# Side-chain replacements in a minibinder against a Mammaliicoccus protein

The target is a sigma factor-like helix-turn-helix DNA-binding protein from Mammaliicoccus.

Target sequence: MNERIKKLEEQKERVLRLLDRFQGIEHKILRKKYVDGMTLQEIAYDLGYSEQYIRKKHAECIKRIKFIS

Starting binder: MTEEEKRELAEFKRRQLSEVDYSSEEAVERNQNVYKERLEELVREGRLSMSPEELDEQLANADEIFAFLRPLLRIVLAREAR

Predicted starting complex, target first:
Amino acid sequence: MNERIKKLEEQKERVLRLLDRFQGIEHKILRKKYVDGMTLQEIAYDLGYSEQYIRKKHAECIKRIKFIS
Amino acid sequence: MTEEEKRELAEFKRRQLSEVDYSSEEAVERNQNVYKERLEELVREGRLSMSPEELDEQLANADEIFAFLRPLLRIVLAREAR
């Protein structure tokens, strides 16, 4: 039975829906890090921003997610 | 790394993260360990030509991702229960 695979797909969809609450640069950072597995350095290079800026934006997103919980 | 190796690394990461079992702390930890072991294996086998420093960065990034995935899933589940 593929119930285990179906459950994993549902969990992935739930994570993706949470990411949709974020827009623009924040959404890109979270998706690239947590879905694509990129480092913050790689994300900064890929998007054309400084690493410091990307790290700051990422930290802000994490605070918002933890605040909601 | 070559462009082909970069593509292979990206696909590995995406596949591994798509297969994470969020059902328990223990399941997430198992997925984290499998991810790190397989990444180290790819480098050891010569399929990815990354430096030891680059490998350490990728392993540390994996630890960051998995340390956060458990609370992220709990937030998503709590939202659906509302």
């Amino acid at each position: 039975m593929n119930e285990r695979i179906k459950k994993l797909e549902e969990q992935k969809e739930r994570v993706l829906r949470l990411l949709d609450r974020f827009q623009g640069i924040e959404h890109k950072i979270l998706r690239k890090k947590y879905v694509d597995g990129m480092t913050l350095q790689e994300i900064a290079y890929d998007l054309g921003y400084s690493e410091q800026y990307i790290r700051k934006k990422h930290a802000e997103c994490i605070k918002r997610i933890k605040f909601i919980s | 790394m070559t462009e082909e190796e970069k593509r292979e690394l990206a696909e590995f990461k995406r596949r591994q993260l798509s297969e994470v079992d969020y059902s328990s702390e223990e399941a997430v930890e198992r997925n984290q360990n499998v991810y790190k072991e397989r990444l180290e294996e790819l480098v050891r086998e010569g399929r990815l030509s990354m430096s030891p420093e680059e490998l350490d960065e990728q392993l540390a990034n994996a630890d960051e991702i998995f340390a956060f995935l458990r609370p992220l899933l709990r937030i998503v589940l709590a939202r659906e229960a509302r």

Every structure and binding outcome here is a model's prediction, and none has been measured.

## Candidate 1

Q: Is L17A+I75W+R82M a predicted upgrade over the starting binder?

A: No, it's a large downgrade. Originally, L17 in helix 1 rests against target V35, I75 in helix 3 meets target I65 and S69, and terminal R82 has no steady partner. The candidate cannot be placed reliably on the target, so contacts cannot identify the culprit. The start remains the current lead.

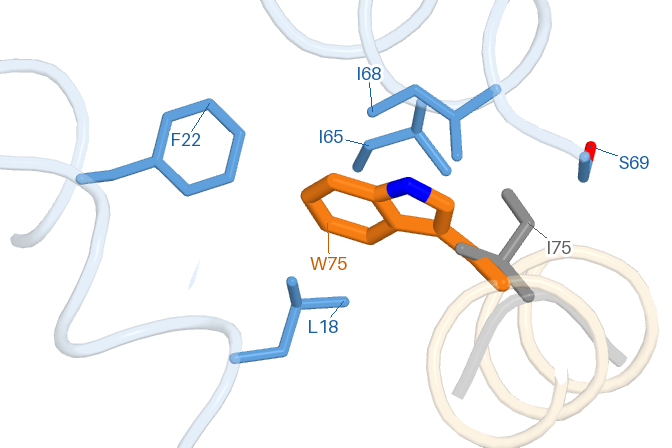
I75W near target L18, I65 and S69, with the old side chain gray, the new one orange and target residues blue. Each close-up shows one of several predicted models, with close polar atoms joined by dashes; the text follows the consensus of the predictions, so the two can differ.

## Candidate 2

Q: How is predicted binding affected by R14N+L17R+R79E?

A: It isn't, really. In helix 1, N14 gives up a salt bridge to target D36, but R17 forms its own, which may compensate. In helix 3, E79 removes a positive charge beside target R21 without pairing with it. Nothing carries forward.

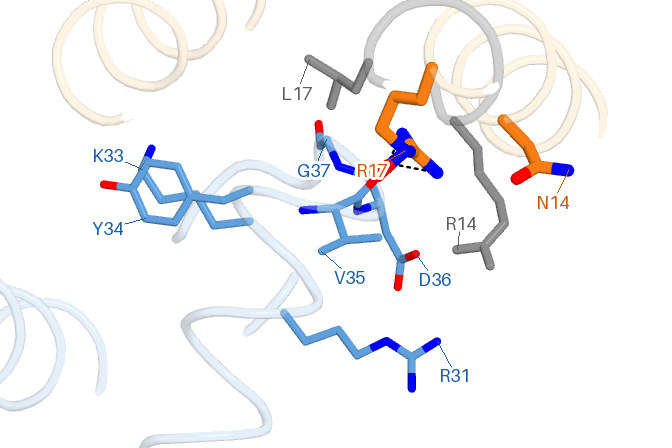
L17R and R14N near target V35 and D36.

## Candidate 3

Q: Give a verdict on R14F: tighter, looser, or the same predicted binding?

A: Looser. Phenylalanine trades the salt bridge with target D36 for contact with target V35, while binder L17 loses its hold on that valine. This time no new bridge appears, which may explain the cost.

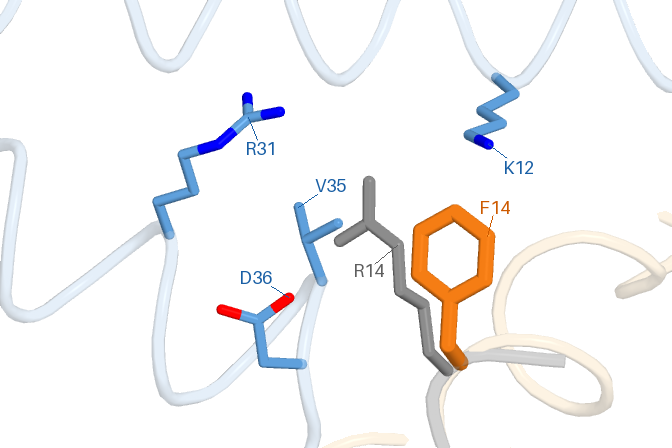
R14F near target V35 and D36.

## Candidate 4

Q: Is D56E+E57D+R79M an upgrade over the current lead?

A: Yes, a large predicted upgrade. All three lie in helix 3, where positions 56 and 57 hardly engage the target before or after. M79 replaces a charge that faced target R21 with a flexible nonpolar chain nestled among target L18, R21 and I68. That is the likeliest cause, though it is not tested alone. All three enter the current lead.

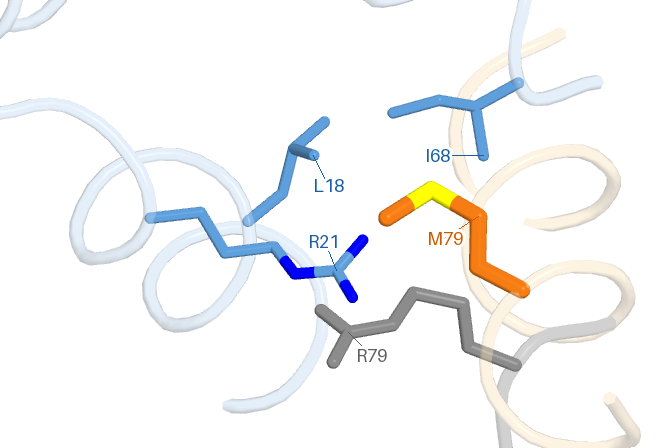
R79M among target L18, R21 and I68.

## Candidate 5

Q: How does L9F+K13R+L77E affect modelled binding?

A: Positively. In helix 1, position 9 stays off the interface, while R13 keeps lysine's links to target G37 and E42 and also reaches target M38. In helix 3, E77 turns a packing contact with target R14 into a salt bridge. Either gain could matter, and all three replacements carry forward.

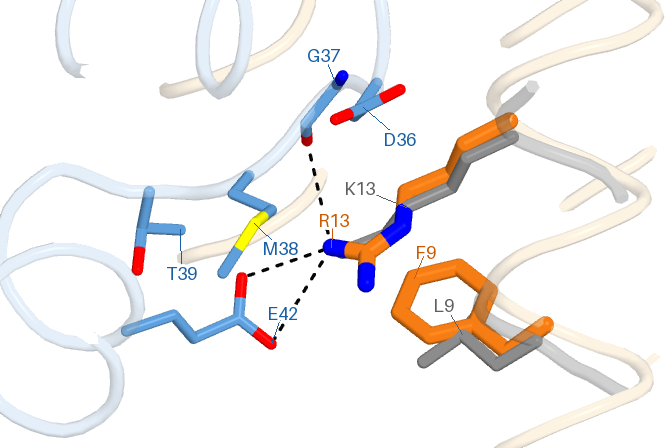
K13R and L9F, with target G37, M38 and E42.

## Candidate 6

Q: Is binding expected to be tighter, looser, or the same with L17G?

A: Much looser. In the current lead, L17 only skims target K33 through G37, yet glycine loses more than that: binder R14's bridge to target D36 goes, as do binder Y22's hydrogen bond to target Q11 and contact with target V15. Glycine's flexibility may unsettle helix 1 and the following loop.

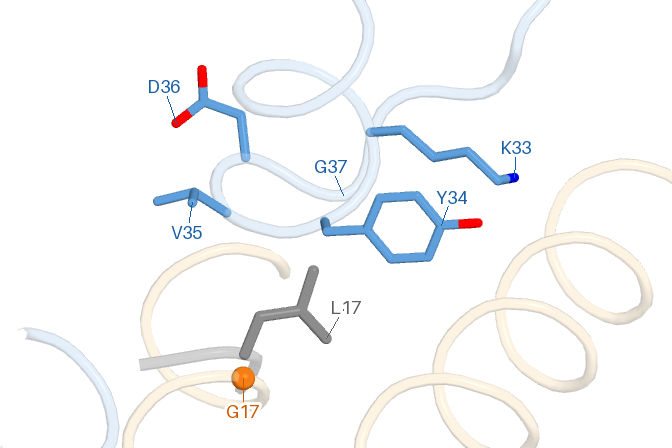
L17G beside target K33 through G37.

## Candidate 7

Q: Does Y22F+A62V+M79E upgrade the current lead?

A: No, it's a steep predicted downgrade. In the loop, F22 keeps target Q11 but loses target V15, while position 62 in helix 3 stays out of contact. E79 bridges to target R21 but abandons methionine's contacts with target L18 and I68. Nonpolar coverage may be worth more there than a charge pair, though the other replacements could share the blame.

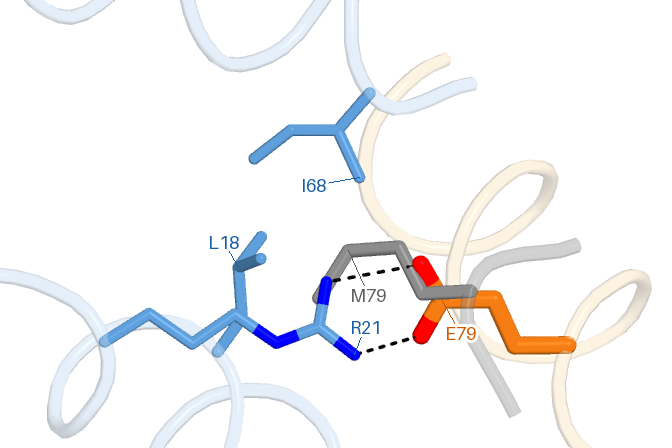
M79E among target L18, R21 and I68.

## Candidate 8

Q: How is computed binding affected by P71L?

A: Positively. Proline at this helix 3 position has no steady partner, whereas leucine lies against target I65 and K66, and binder L72 gains target I65 too. Added nonpolar contact, and perhaps a more regular helix, appear to outweigh losses that include binder E77's bridge to target R14. P71L joins the current lead.

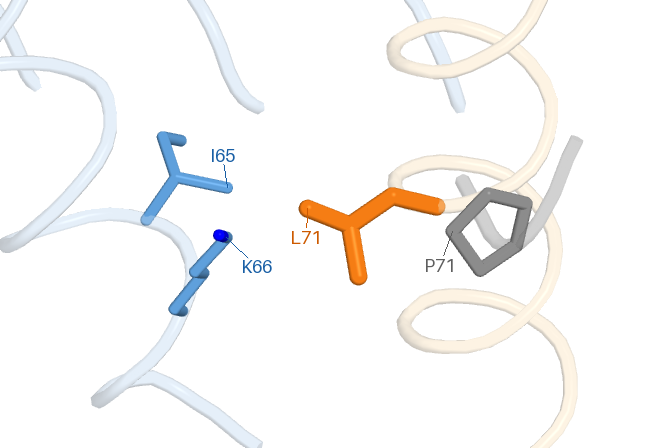
P71L beside target I65 and K66.

## Candidate 9

Q: What is the verdict on R14L+L17H+L69P: tighter, looser, or the same?

A: Far looser, in the prediction. Beforehand, binder R14 grazes target V35 and D36, L17 leans on target V35, and L69 brushes target Y34. No dependable bound arrangement emerges afterward. Proline at 69 may disrupt helix 3, but its effect cannot be separated from the helix 1 replacements.

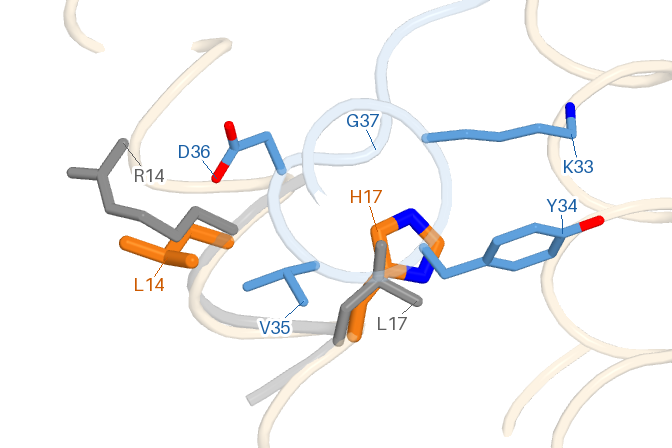
L17H and R14L near target V35 and D36.

## Candidate 10

Q: Is F9L+R13K+L71P an upgrade for predicted binding?

A: No, it's a downgrade. All three restore starting residues. Position 9 still has no partner, and K13 retains arginine's links to target G37 and E42. P71, however, surrenders target I65 and K66, the probable cause given what P71L achieves alone.

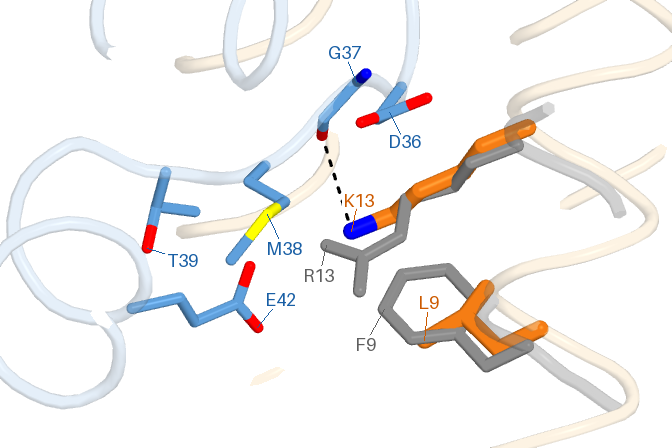
R13K and F9L, with target G37 and E42.

## Candidate 11

Q: How is expected binding affected by Q58S?

A: It isn't, really. Q58 in helix 3 only brushes target G37, T39 and E42, and the shorter serine makes no lasting contact. The glutamine appears dispensable here, and the current lead stands.

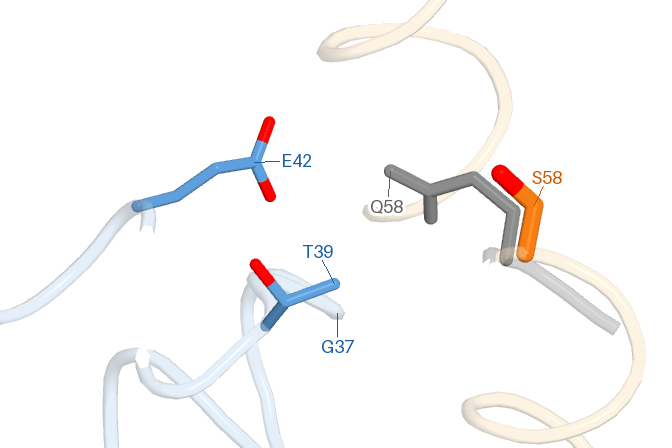
Q58S near target G37, T39 and E42.

## Candidate 12

Q: Give a verdict on L69A+E77K+E80I: tighter, looser, or the same modelled binding?

A: Looser. Along helix 3, A69 loses a faint contact with target Y34, position 77 still grazes target Q11, and I80 touches target R14 without glutamate's salt bridge. Removing negative charge near that arginine plausibly hurts, though binder L17 and L72 also lose contacts.

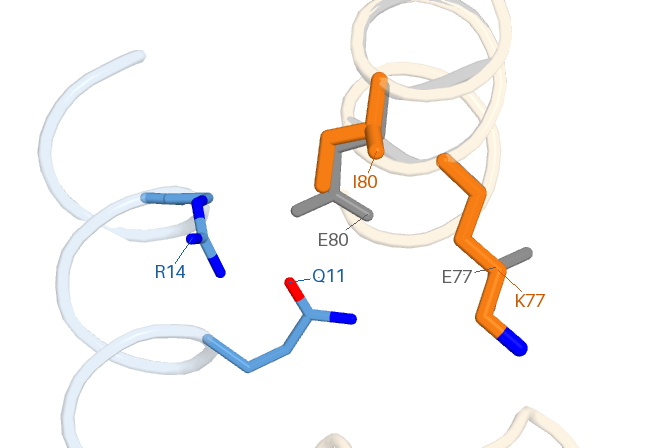
E80I and E77K near target Q11 and R14.

## Candidate 13

Q: Is L17R+E64V+E77W an upgrade over the current lead?

A: No, it's a large predicted downgrade. R17 keeps target V35 and adds a hydrogen bond to the backbone of target K33, while W77 stays marginal beside target Q11. In helix 3, V64 loses the salt bridge to target K33, and binder N61 loses hydrogen bonds to target K33 and G37. Since candidate 2 tolerates L17R, these losses are the likelier cause.

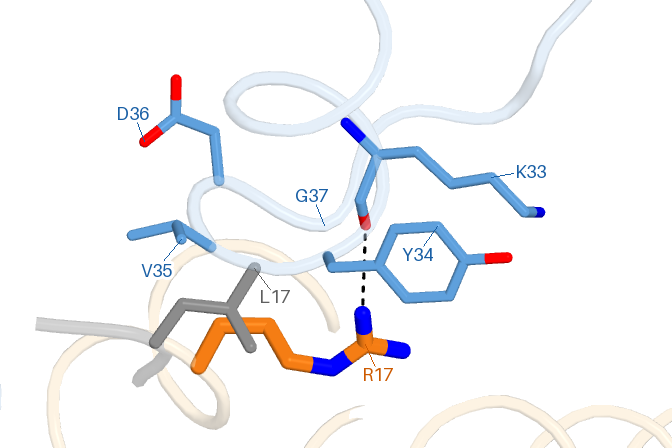
L17R beside target K33 through G37.

## Candidate 14

Q: How does L17I+N61F+E77Y affect predicted binding?

A: Hardly at all. I17 preserves the contact with target V35, and Y77, like glutamate, merely skims target Q11. F61 gives up asparagine's hydrogen bonds but lies across target G37, M38 and T39, so packing may substitute for polar bonding. The current lead is unchanged.

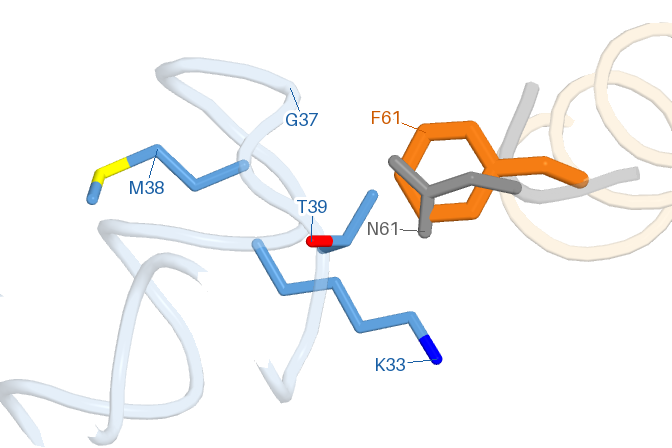
N61F near target K33, G37, M38 and T39.

## Candidate 15

Q: Tighter, looser, or the same: what is predicted for Q58R+I65S+M79L?

A: Looser. Positions 58 and 79 make only glancing contacts before and after. Binder I65, in helix 3, covers target K33, Y34 and G37, whereas small, polar serine reaches only the tyrosine. That lost coverage is a reasonable explanation, though no candidate isolates it.

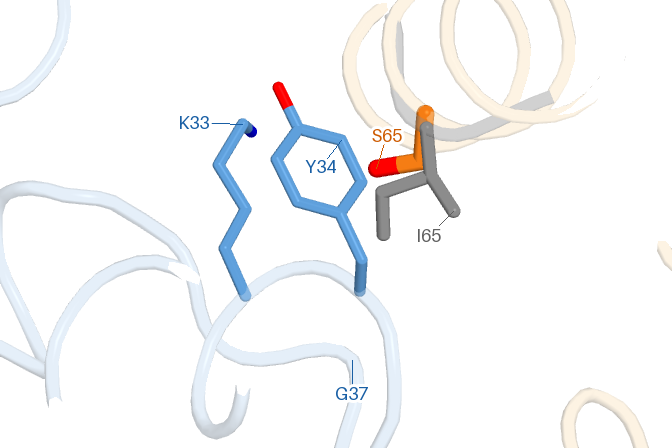
I65S beside target K33, Y34 and G37.

## Candidate 16

Q: Is Y22L+R30E+L71F an upgrade for computed binding?

A: No, it's a major downgrade. L22 holds target Q11 and K12 but loses tyrosine's reach to target V15. F71 keeps target K66 but loses target I65. Both lost nonpolar contacts may matter. Position 30, in helix 2, has no steady target partner either way, though reversing its charge could affect the binder's fold.

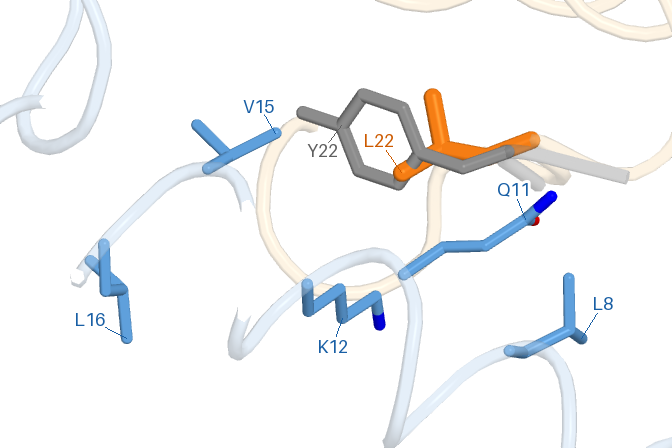
Y22L near target Q11, K12 and V15.

## Candidate 17

Q: How is modelled binding affected by R14H?

A: It isn't, really. In the current lead, binder R14 only grazes target V35 and D36. Histidine hydrogen-bonds to that aspartate, suggesting that another polar side chain serves about equally well. It is not carried forward.

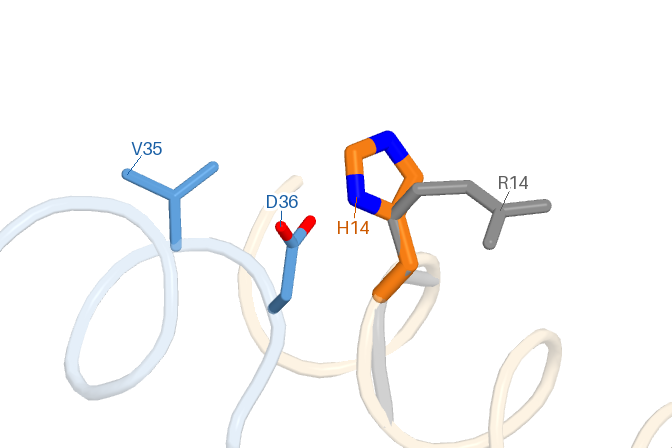
R14H near target V35 and D36.

## Candidate 18

Q: Give a verdict on D21P: tighter, looser, or the same predicted binding?

A: About the same. Loop residue D21 lightly brushes target R4 and L8, and proline has no steady partner, so there seems little to lose. The current lead stays.

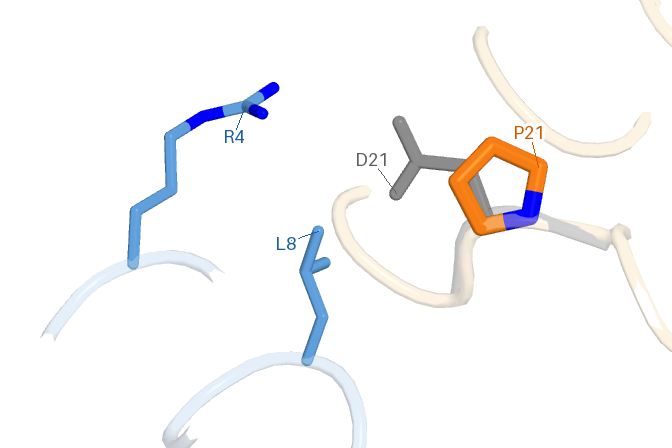
D21P near target R4 and L8.

## What the predictions favor

The best design is candidate 8, which carries L9F+K13R+D56E+E57D+P71L+L77E+R79M. It is predicted to bind far better than the start, with a confidently modelled interface.

Final binder: MTEEEKREFAEFRRRQLSEVDYSSEEAVERNQNVYKERLEELVREGRLSMSPEELEDQLANADEIFAFLRLLLRIVEAMEAR

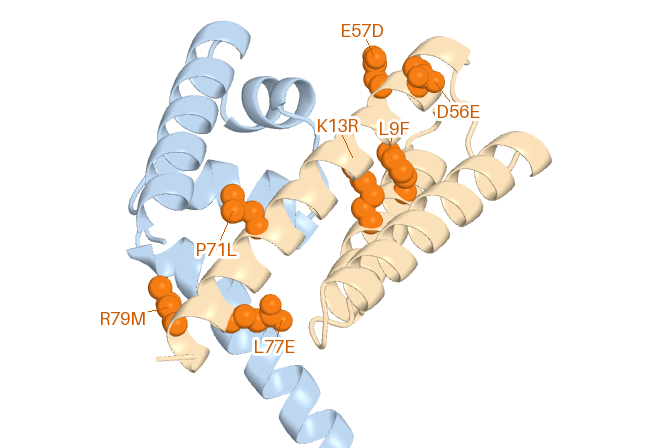
The final complex, with the target pale blue, the binder pale orange and side chains that differ from the start as orange spheres.

The predictions favor a long nonpolar face on binder helix 3. F68, L71, L72, L73, I75 and V76 cover a target surface that includes V15, L18, L19, Y34 and I65, while binder I65 lies over target K33, Y34 and G37. Leucine at 71 has the clearest support, because it helps on its own. Methionine at 79 appears preferable to either charge, although its contacts are light in the final design.

Around that face, the predictions favor complementary charges: binder R13 with target E42, binder E64 with target K33, and binder E80 with target R14. Binder N61 adds hydrogen bonds, though phenylalanine seems tolerated there. Outside helix 3, the binder does well with a polar residue at 14, leucine or isoleucine at 17 against target V35, and tyrosine at 22 reaching target V15.

The clearest binder residues to avoid are glycine at 17, phenylalanine at 14 and proline at 71. Combined replacements also argue, less directly, against proline at 69, serine at 65, replacing Y22, and removing the acidic side chains at 64 and 80.